# Interface mutations in a nanobody against a phosphoribosyltransferase domain-containing protein

Target, a phosphoribosyltransferase domain-containing protein from the Patescibacteria group: MMFKDRQEAGELLAQKLRKIIKGEDFVTVTLLRGGIVLGKRISDYYGIPLLPLSVKKIGAPLNPELAIGAVTFDKTSYFDKDLIGHLRVDEDYIERLLEIKSKEALMLHQQFKDKISLKDKKVIIVDDGIATGTTAICASIYTRKQGAKRIILATPVIGKDTFTNIKKYFDRVVFLKIVDNFMSVSQFYKNFPQITDRDVLNFLL

Starting nanobody (VHH): QLQLVESGGGLVQAGGSMRLSCAASRNVFYLSMGWHRQAPGKQRELVAKILANLDRYADSVKGRFTISRDNTKNTVYLQMNSLKVEDTAVYYCAARERSLSETYWGQGTQVTVSS

Computed backbone of the complex, before any changes:
Amino acid sequence: MMFKDRQEAGELLAQKLRKIIKGEDFVTVTLLRGGIVLGKRISDYYGIPLLPLSVKKIGAPLNPELAIGAVTFDKTSYFDKDLIGHLRVDEDYIERLLEIKSKEALMLHQQFKDKISLKDKKVIIVDDGIATGTTAICASIYTRKQGAKRIILATPVIGKDTFTNIKKYFDRVVFLKIVDNFMSVSQFYKNFPQITDRDVLNFLL
Amino acid sequence: QLQLVESGGGLVQAGGSMRLSCAASRNVFYLSMGWHRQAPGKQRELVAKILANLDRYADSVKGRFTISRDNTKNTVYLQMNSLKVEDTAVYYCAARERSLSETYWGQGTQVTVSS
Repeated sequence: MMFKDRQEAGELLAQKLRKIIKGEDFVTVTLLRGGIVLGKRISDYYGIPLLPLSVKKIGAPLNPELAIGAVTFDKTSYFDKDLIGHLRVDEDYIERLLEIKSKEALMLHQQFKDKISLKDKKVIIVDDGIATGTTAICASIYTRKQGAKRIILATPVIGKDTFTNIKKYFDRVVFLKIVDNFMSVSQFYKNFPQITDRDVLNFLL
Repeated sequence: QLQLVESGGGLVQAGGSMRLSCAASRNVFYLSMGWHRQAPGKQRELVAKILANLDRYADSVKGRFTISRDNTKNTVYLQMNSLKVEDTAVYYCAARERSLSETYWGQGTQVTVSS
């Protein structure tokens, strides 16, 4: 199945969440930048708050598109130990990228005006696709640190191996499609335009 | 600046277990932290270190020791299982802040393993 775009995927994902989003105290937390489109659709569908989360992925030294870890604006971090061992990633590289990416995450975070507490909330973390899952895991760690009562991951598409590895970080994982050979998120969308920081801010208006 | 306080040391029989704790005076979950030990008459040596969720161990303790951290308590732990007499040493907590070119040390805690 190939989605037309993020808006369609978000609408389908919202429908899938009907049996899960019951009662009060839900908050949609969207992974930036592409997740904002899906998160907005879900938030509007259920009338629940939308909170952007600034999480920056840390790419492999020779392949920046391959996430080996992630860091939030508050310096919450997570790294894929097996991938780092396999690629023999230098510890100095990890420390340097942590500093750089946490500063980038903070600069983006400071542009957001919403101050919604996640304490005792049921949080739905949303992204447009879960390849390695490092940003999703990092978001779960951050969200639990903030006192969330329940943490749900919702995404249109996830890799089968990734799902197996990350499901323990969430109370529930919701998806529309699970695949064996996950090369890139863009492969599952007919239209997959780049989402800019300005686009994110416009979605939050 | 950063203060590190170790606890949990003491006397234990060979084959036993012990957990060391290192409380930091502020949030340091983004720093490389670790445990070193110094036996009488020997040089201080790295035992284990952790950066975020990435842990590494000296060969002499692999499979017996586990380093972990609790970011909500600003605390790093060293779980020591299957202790041997040669594990007897003063254990020091360390944290490295690369941006300041600083290494912070705790006061040390004595671990004594009796046969």

The site pairs a target strand, around Lys75 to Phe79, with a helix bearing hydrophobic Ile94 and Leu98 among acidic Glu91, Asp92 and Glu95. Initially, the binder's CDR1 lies against Lys75, CDR2 spans strand and helix, and CDR3 meets the acidic residues. Numbering is sequential along each chain. All structures are modeled, and every binding outcome is a prediction drawn from them, not a measurement.

## L51N/R98H

L51N/R98H is predicted to impair binding severely. In the parent sequence, binder Leu51 in CDR2 rests on target Glu91, Ile94 and Glu95, while Arg98 in CDR3 forms salt bridges with target Asp92 and Glu95. The variant cannot be placed reliably, and either lost packing or lost charge could be responsible.

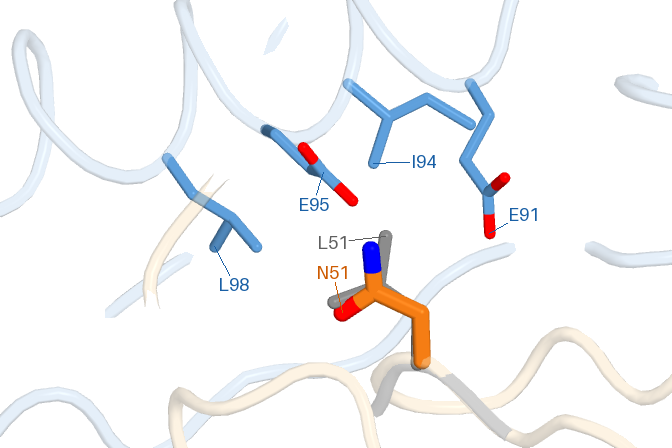
L51N laid onto the parent pose, with the old side chain gray, the new one orange, and target Glu91, Ile94, Glu95 and Leu98 blue. The close-ups each come from a single predicted structure, whose polar contacts are dashed; the description keeps to bonds found in a majority of the models.

## F29S/R98K

Predicted binding is essentially unchanged by F29S/R98K, which is not retained. Ser29 in CDR1 gives up the phenylalanine's packing against target Asp74, Lys75 and Thr76. Binder Lys98 keeps the salt bridge to target Asp92 but not to Glu95. Both the ring and that bridge appear dispensable.

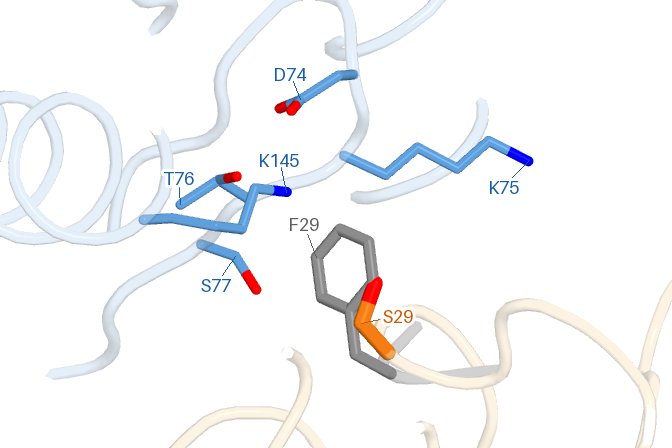
F29S beside target Asp74, Lys75 and Thr76.

## A52S

A52S is predicted to improve binding. Like alanine, Ser52 in CDR2 lies against target Phe79, but it adds hydrogen bonds to the backbone and side chain of target Ser77. A small hydroxyl probably satisfies these polar groups without crowding them. Binder Leu51 also trades target Ile94 for Leu98. This variant becomes the parent sequence.

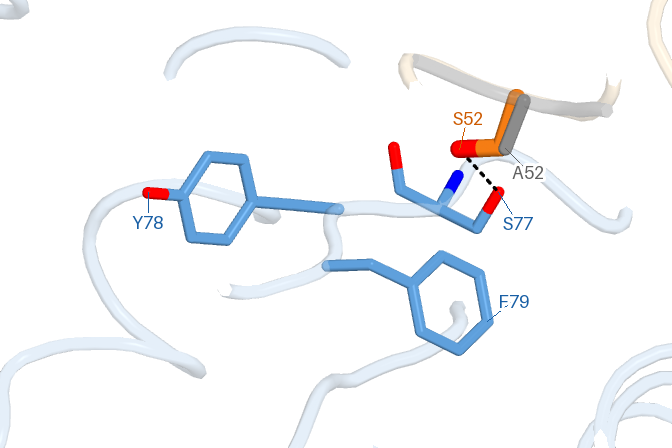
A52S with target Ser77, Tyr78 and Phe79.

## L51R

With L51R, predicted affinity falls sharply. Binder Leu51 contacts target Glu95 and Leu98, whereas the arginine variant has no dependable binding geometry. Despite the nearby glutamates, the position seems to need compact hydrophobic packing more than a complementary charge.

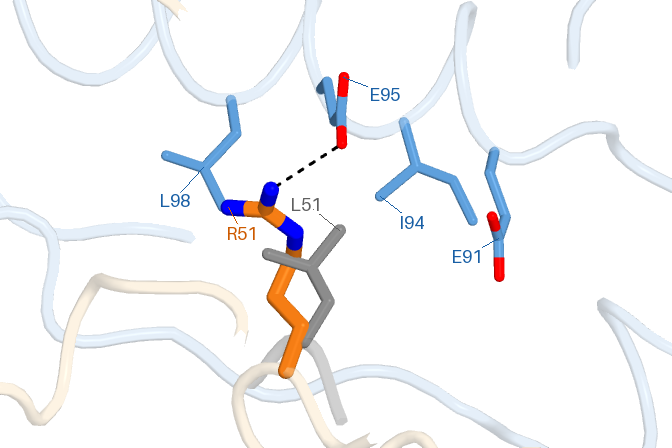
L51R among target Glu91, Ile94, Glu95 and Leu98.

## S52V

S52V is predicted to weaken binding greatly. Valine lacks the hydroxyl that suits binder Ser52 to target Ser77, and the modeled complex becomes uncertain. Since alanine is accommodated without a hydroxyl, branched bulk is the likely additional problem.

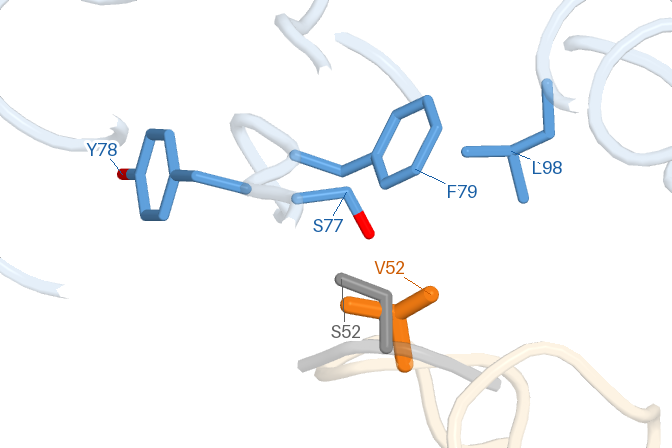
S52V near target Ser77, Tyr78, Phe79 and Leu98.

## F29Q/S52L

Predicted binding is strongly reduced by F29Q/S52L. The mutations remove the binder's ring beside target Asp74 and Lys75 and its hydroxyl beside target Ser77, and no trustworthy pose emerges. The valine result points to crowding at position 52, although neither mutation is isolated here.

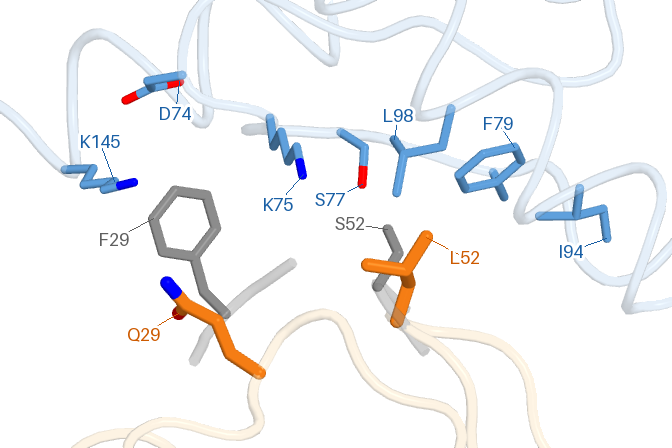
F29Q/S52L with target Asp74, Lys75, Ser77 and Phe79.

## F29A/Y30G

Predicted affinity rises with F29A/Y30G, and both CDR1 mutations join the parent sequence. Binder Ala29 retains contact with target Lys75 but loses Asp74. Binder Gly30 only grazes target Lys75 and Leu98, whereas the tyrosine packs against Lys75. Meanwhile, binder Asn27 gains a hydrogen bond to target Lys145. Removing the rings may let the loop settle differently, but the benefit cannot be assigned to either mutation.

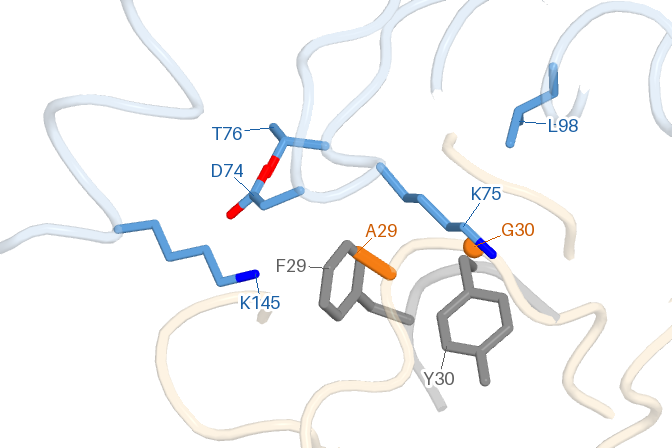
F29A/Y30G with target Asp74, Lys75, Leu98 and Lys145.

## A29E/N53V

A29E/N53V is predicted to impair binding markedly. In the parent, Asn53 in CDR2 lies along target Tyr78 and Phe79, hydrogen bonds to the Phe79 backbone, and bonds to target Lys81 through its own backbone. Valine has no polar side chain to offer the strand, and glutamate adds charge where binder Ala29 meets target Lys75, next to Asp74. Without a reliable pose, both explanations remain tentative.

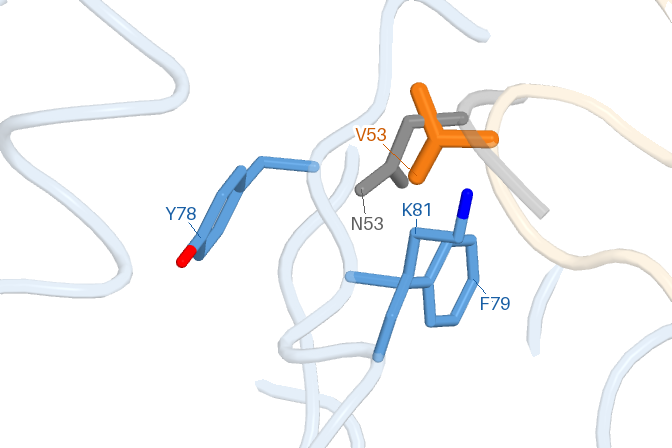
N53V beside target Tyr78, Phe79 and Lys81.

## N27Q/S32R

N27Q/S32R leaves predicted binding about the same and is not carried forward. In CDR1, Gln27 loses the asparagine's hydrogen bonds to target Lys145 and the Asp74 backbone. Binder Arg32 forms a salt bridge with target Glu95, which serine scarcely reaches. The gain and loss may cancel.

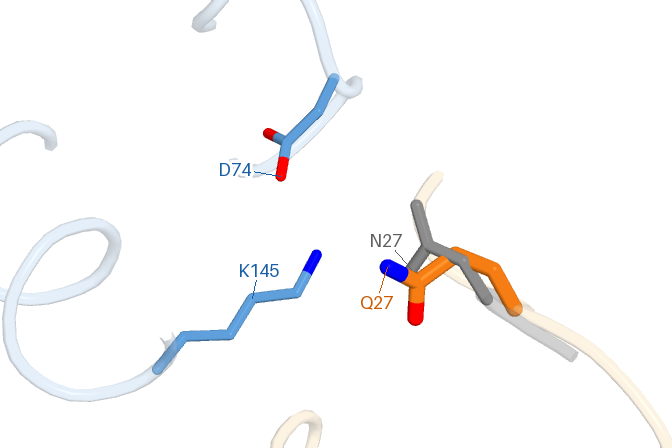
N27Q with target Asp74 and Lys145.

## S52Y/S99K

Predicted affinity falls steeply with S52Y/S99K. Binder Tyr52 packs against target Phe79, Ile94 and Leu98 but forfeits the hydrogen bonds to Ser77. Lys99 in CDR3 finds no stable partner, where serine brushes target Glu99. The binder gains contacts with target Glu91, while CDR1 loses contacts with Lys75 and Lys145. The extra packing apparently fails to offset these losses.

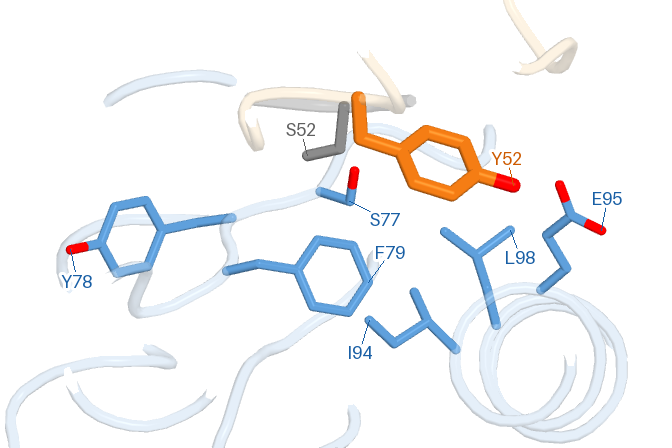
S52Y among target Ser77, Phe79, Ile94 and Leu98.

## L31F/R98W

L31F/R98W is predicted to strengthen binding greatly and becomes the parent sequence. Binder Arg98 pairs with target Asp92 and Glu95, but also sits near the like charge of target Arg96. Trp98 instead lies against target Lys75 and Leu98, and binder Leu51 gains packing with target Glu91, Ile94 and Leu98.

The broad indole plausibly suits the leucine and the aliphatic part of the lysine while removing a repulsion. Neither leucine nor phenylalanine at CDR1 position 31 contacts the target consistently, but an indirect contribution cannot be excluded.

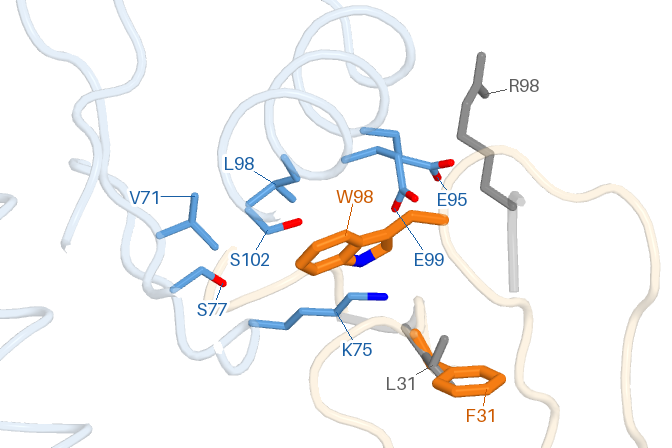
L31F/R98W with target Lys75, Glu95, Leu98 and neighboring residues.

## D55Q

D55Q is predicted to weaken binding. The salt bridge between Asp55 in CDR2 and target Lys81 becomes a hydrogen bond, and the backbone of binder Ser99 loses its bond to target Glu95. A neutral amide appears to be a poorer partner for this lysine than a carboxylate.

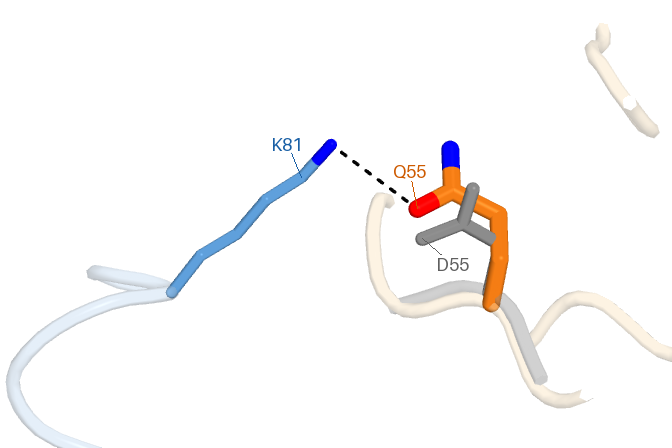
D55Q beside target Lys81.

## L51H/S99W

For L51H/S99W, predicted binding is greatly reduced. Both mutations alter binder residues that engage the target helix: Leu51 through packing, and Ser99 through its backbone bond to target Glu95. The variant's placement is uncertain. A polar ring may suit position 51 poorly, in line with the earlier replacements, though bulk at position 99 could also contribute.

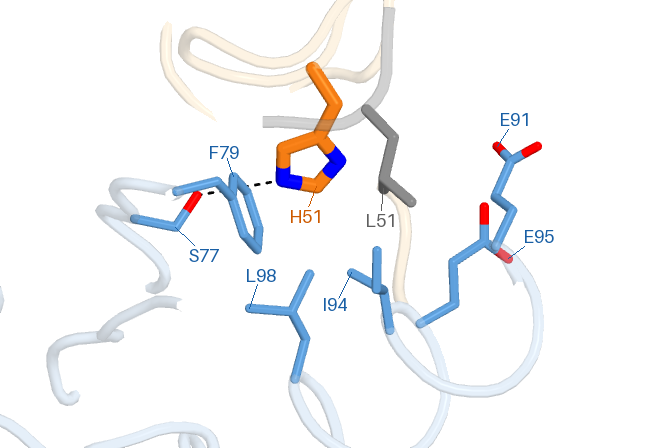
L51H among target Glu91, Ile94, Glu95 and Leu98.

## A29Q/S52W

A29Q/S52W is predicted to impair binding severely. Larger side chains replace binder Ala29, against target Lys75, and binder Ser52, against target Ser77 and Phe79. No well-defined complex results. Crowding by tryptophan would fit every other enlargement of Ser52, but the glutamine's effect is unresolved.

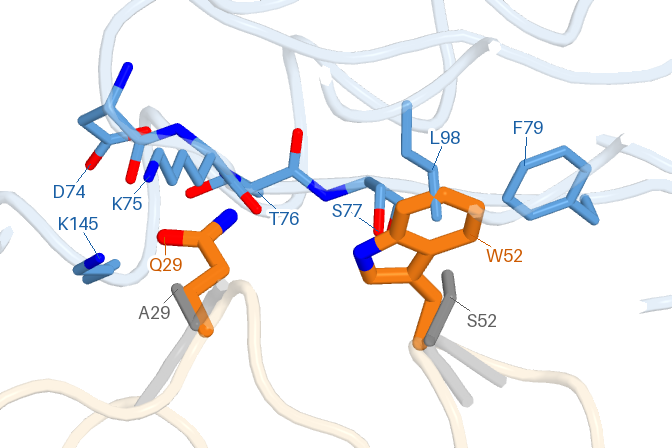
A29Q/S52W laid onto the parent pose, near target Lys75, Ser77 and Phe79.

## D55Y/W98Y

With D55Y/W98Y, predicted affinity falls sharply. Binder Tyr55 hydrogen bonds to target Lys81 in place of the salt bridge. Binder Tyr98 contacts target Glu95 and Arg96 instead of Lys75 and Leu98, and binder Leu51 loses much of its helix packing. The electrostatic and packing losses probably compound each other.

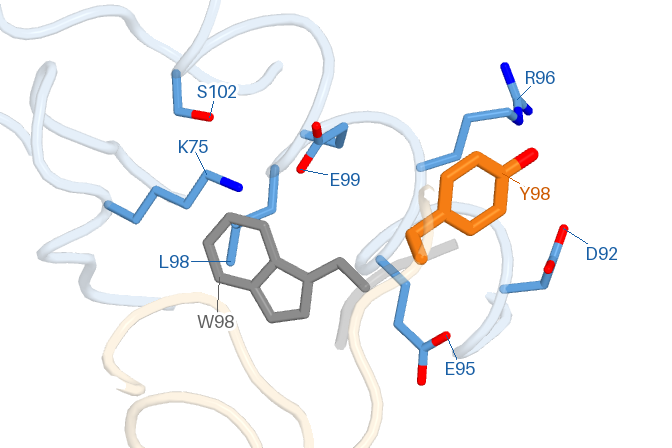
W98Y with target Lys75, Glu95, Arg96 and Leu98.

## L54M/W98Y

Predicted binding is reduced by L54M/W98Y. Met54 in CDR2 keeps the leucine's contacts with target Phe79, Lys81, Ile84 and Ile94, while binder Tyr98 meets target Glu95 and Leu98 but not Lys75. Binder Leu51 and Asn53 lose target Leu98 and Lys81, respectively, although binder Asn27 regains its bond to target Lys145. Both Tyr98 variants suggest that the smaller ring substitutes poorly for tryptophan, but neither tests it alone.

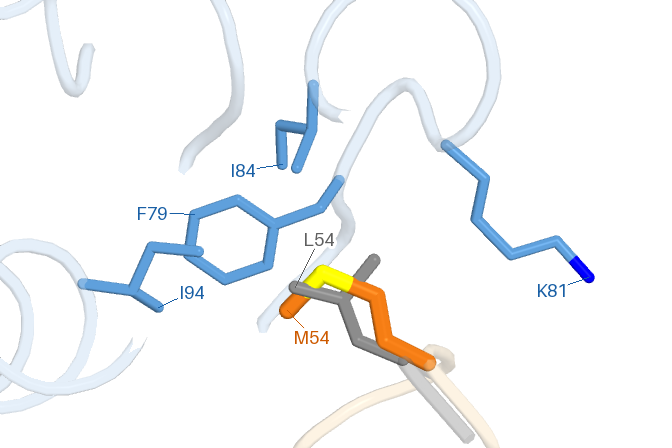
L54M among target Phe79, Lys81, Ile84 and Ile94.

## The resulting design and the target's preferences

The best design carries F29A/Y30G/L31F/A52S/R98W. Its interface is modeled with confidence, and it is predicted to bind much more strongly than the starting nanobody.

Final sequence: QLQLVESGGGLVQAGGSMRLSCAASRNVAGFSMGWHRQAPGKQRELVAKILSNLDRYADSVKGRFTISRDNTKNTVYLQMNSLKVEDTAVYYCAAREWSLSETYWGQGTQVTVSS

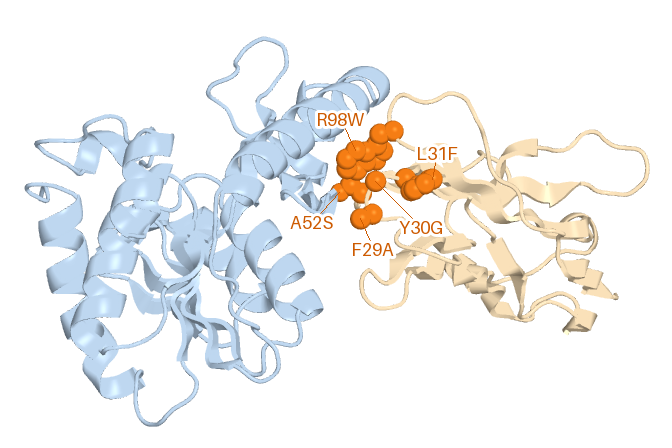
The final complex, with the target pale blue, the binder pale orange, and side chains that differ from the start as orange spheres.

The predictions favor an interface centered on binder CDR2. Hydrophobic Leu51 covers the target helix, small polar Ser52 bonds to target Ser77, and Asn53 bonds to the target Phe79 backbone. Binder Leu54 supplies nonpolar packing around target Phe79, Ile84 and Ile94. Salt bridges join binder Asp55 to target Lys81, and binder Lys49, which is never varied, to target Glu91.

Outside CDR2, they favor tryptophan at binder position 98, against target Lys75 and Leu98, introduced together with Phe31. Small residues at binder positions 29 and 30 are likewise favored as a pair. The changes to avoid, according to the predictions, are polar or charged residues at binder position 51, side chains bulkier than serine at 52, and loss of the negative charge at 55. Paired mutations also caution, less firmly, against valine at 53 and tyrosine at 98.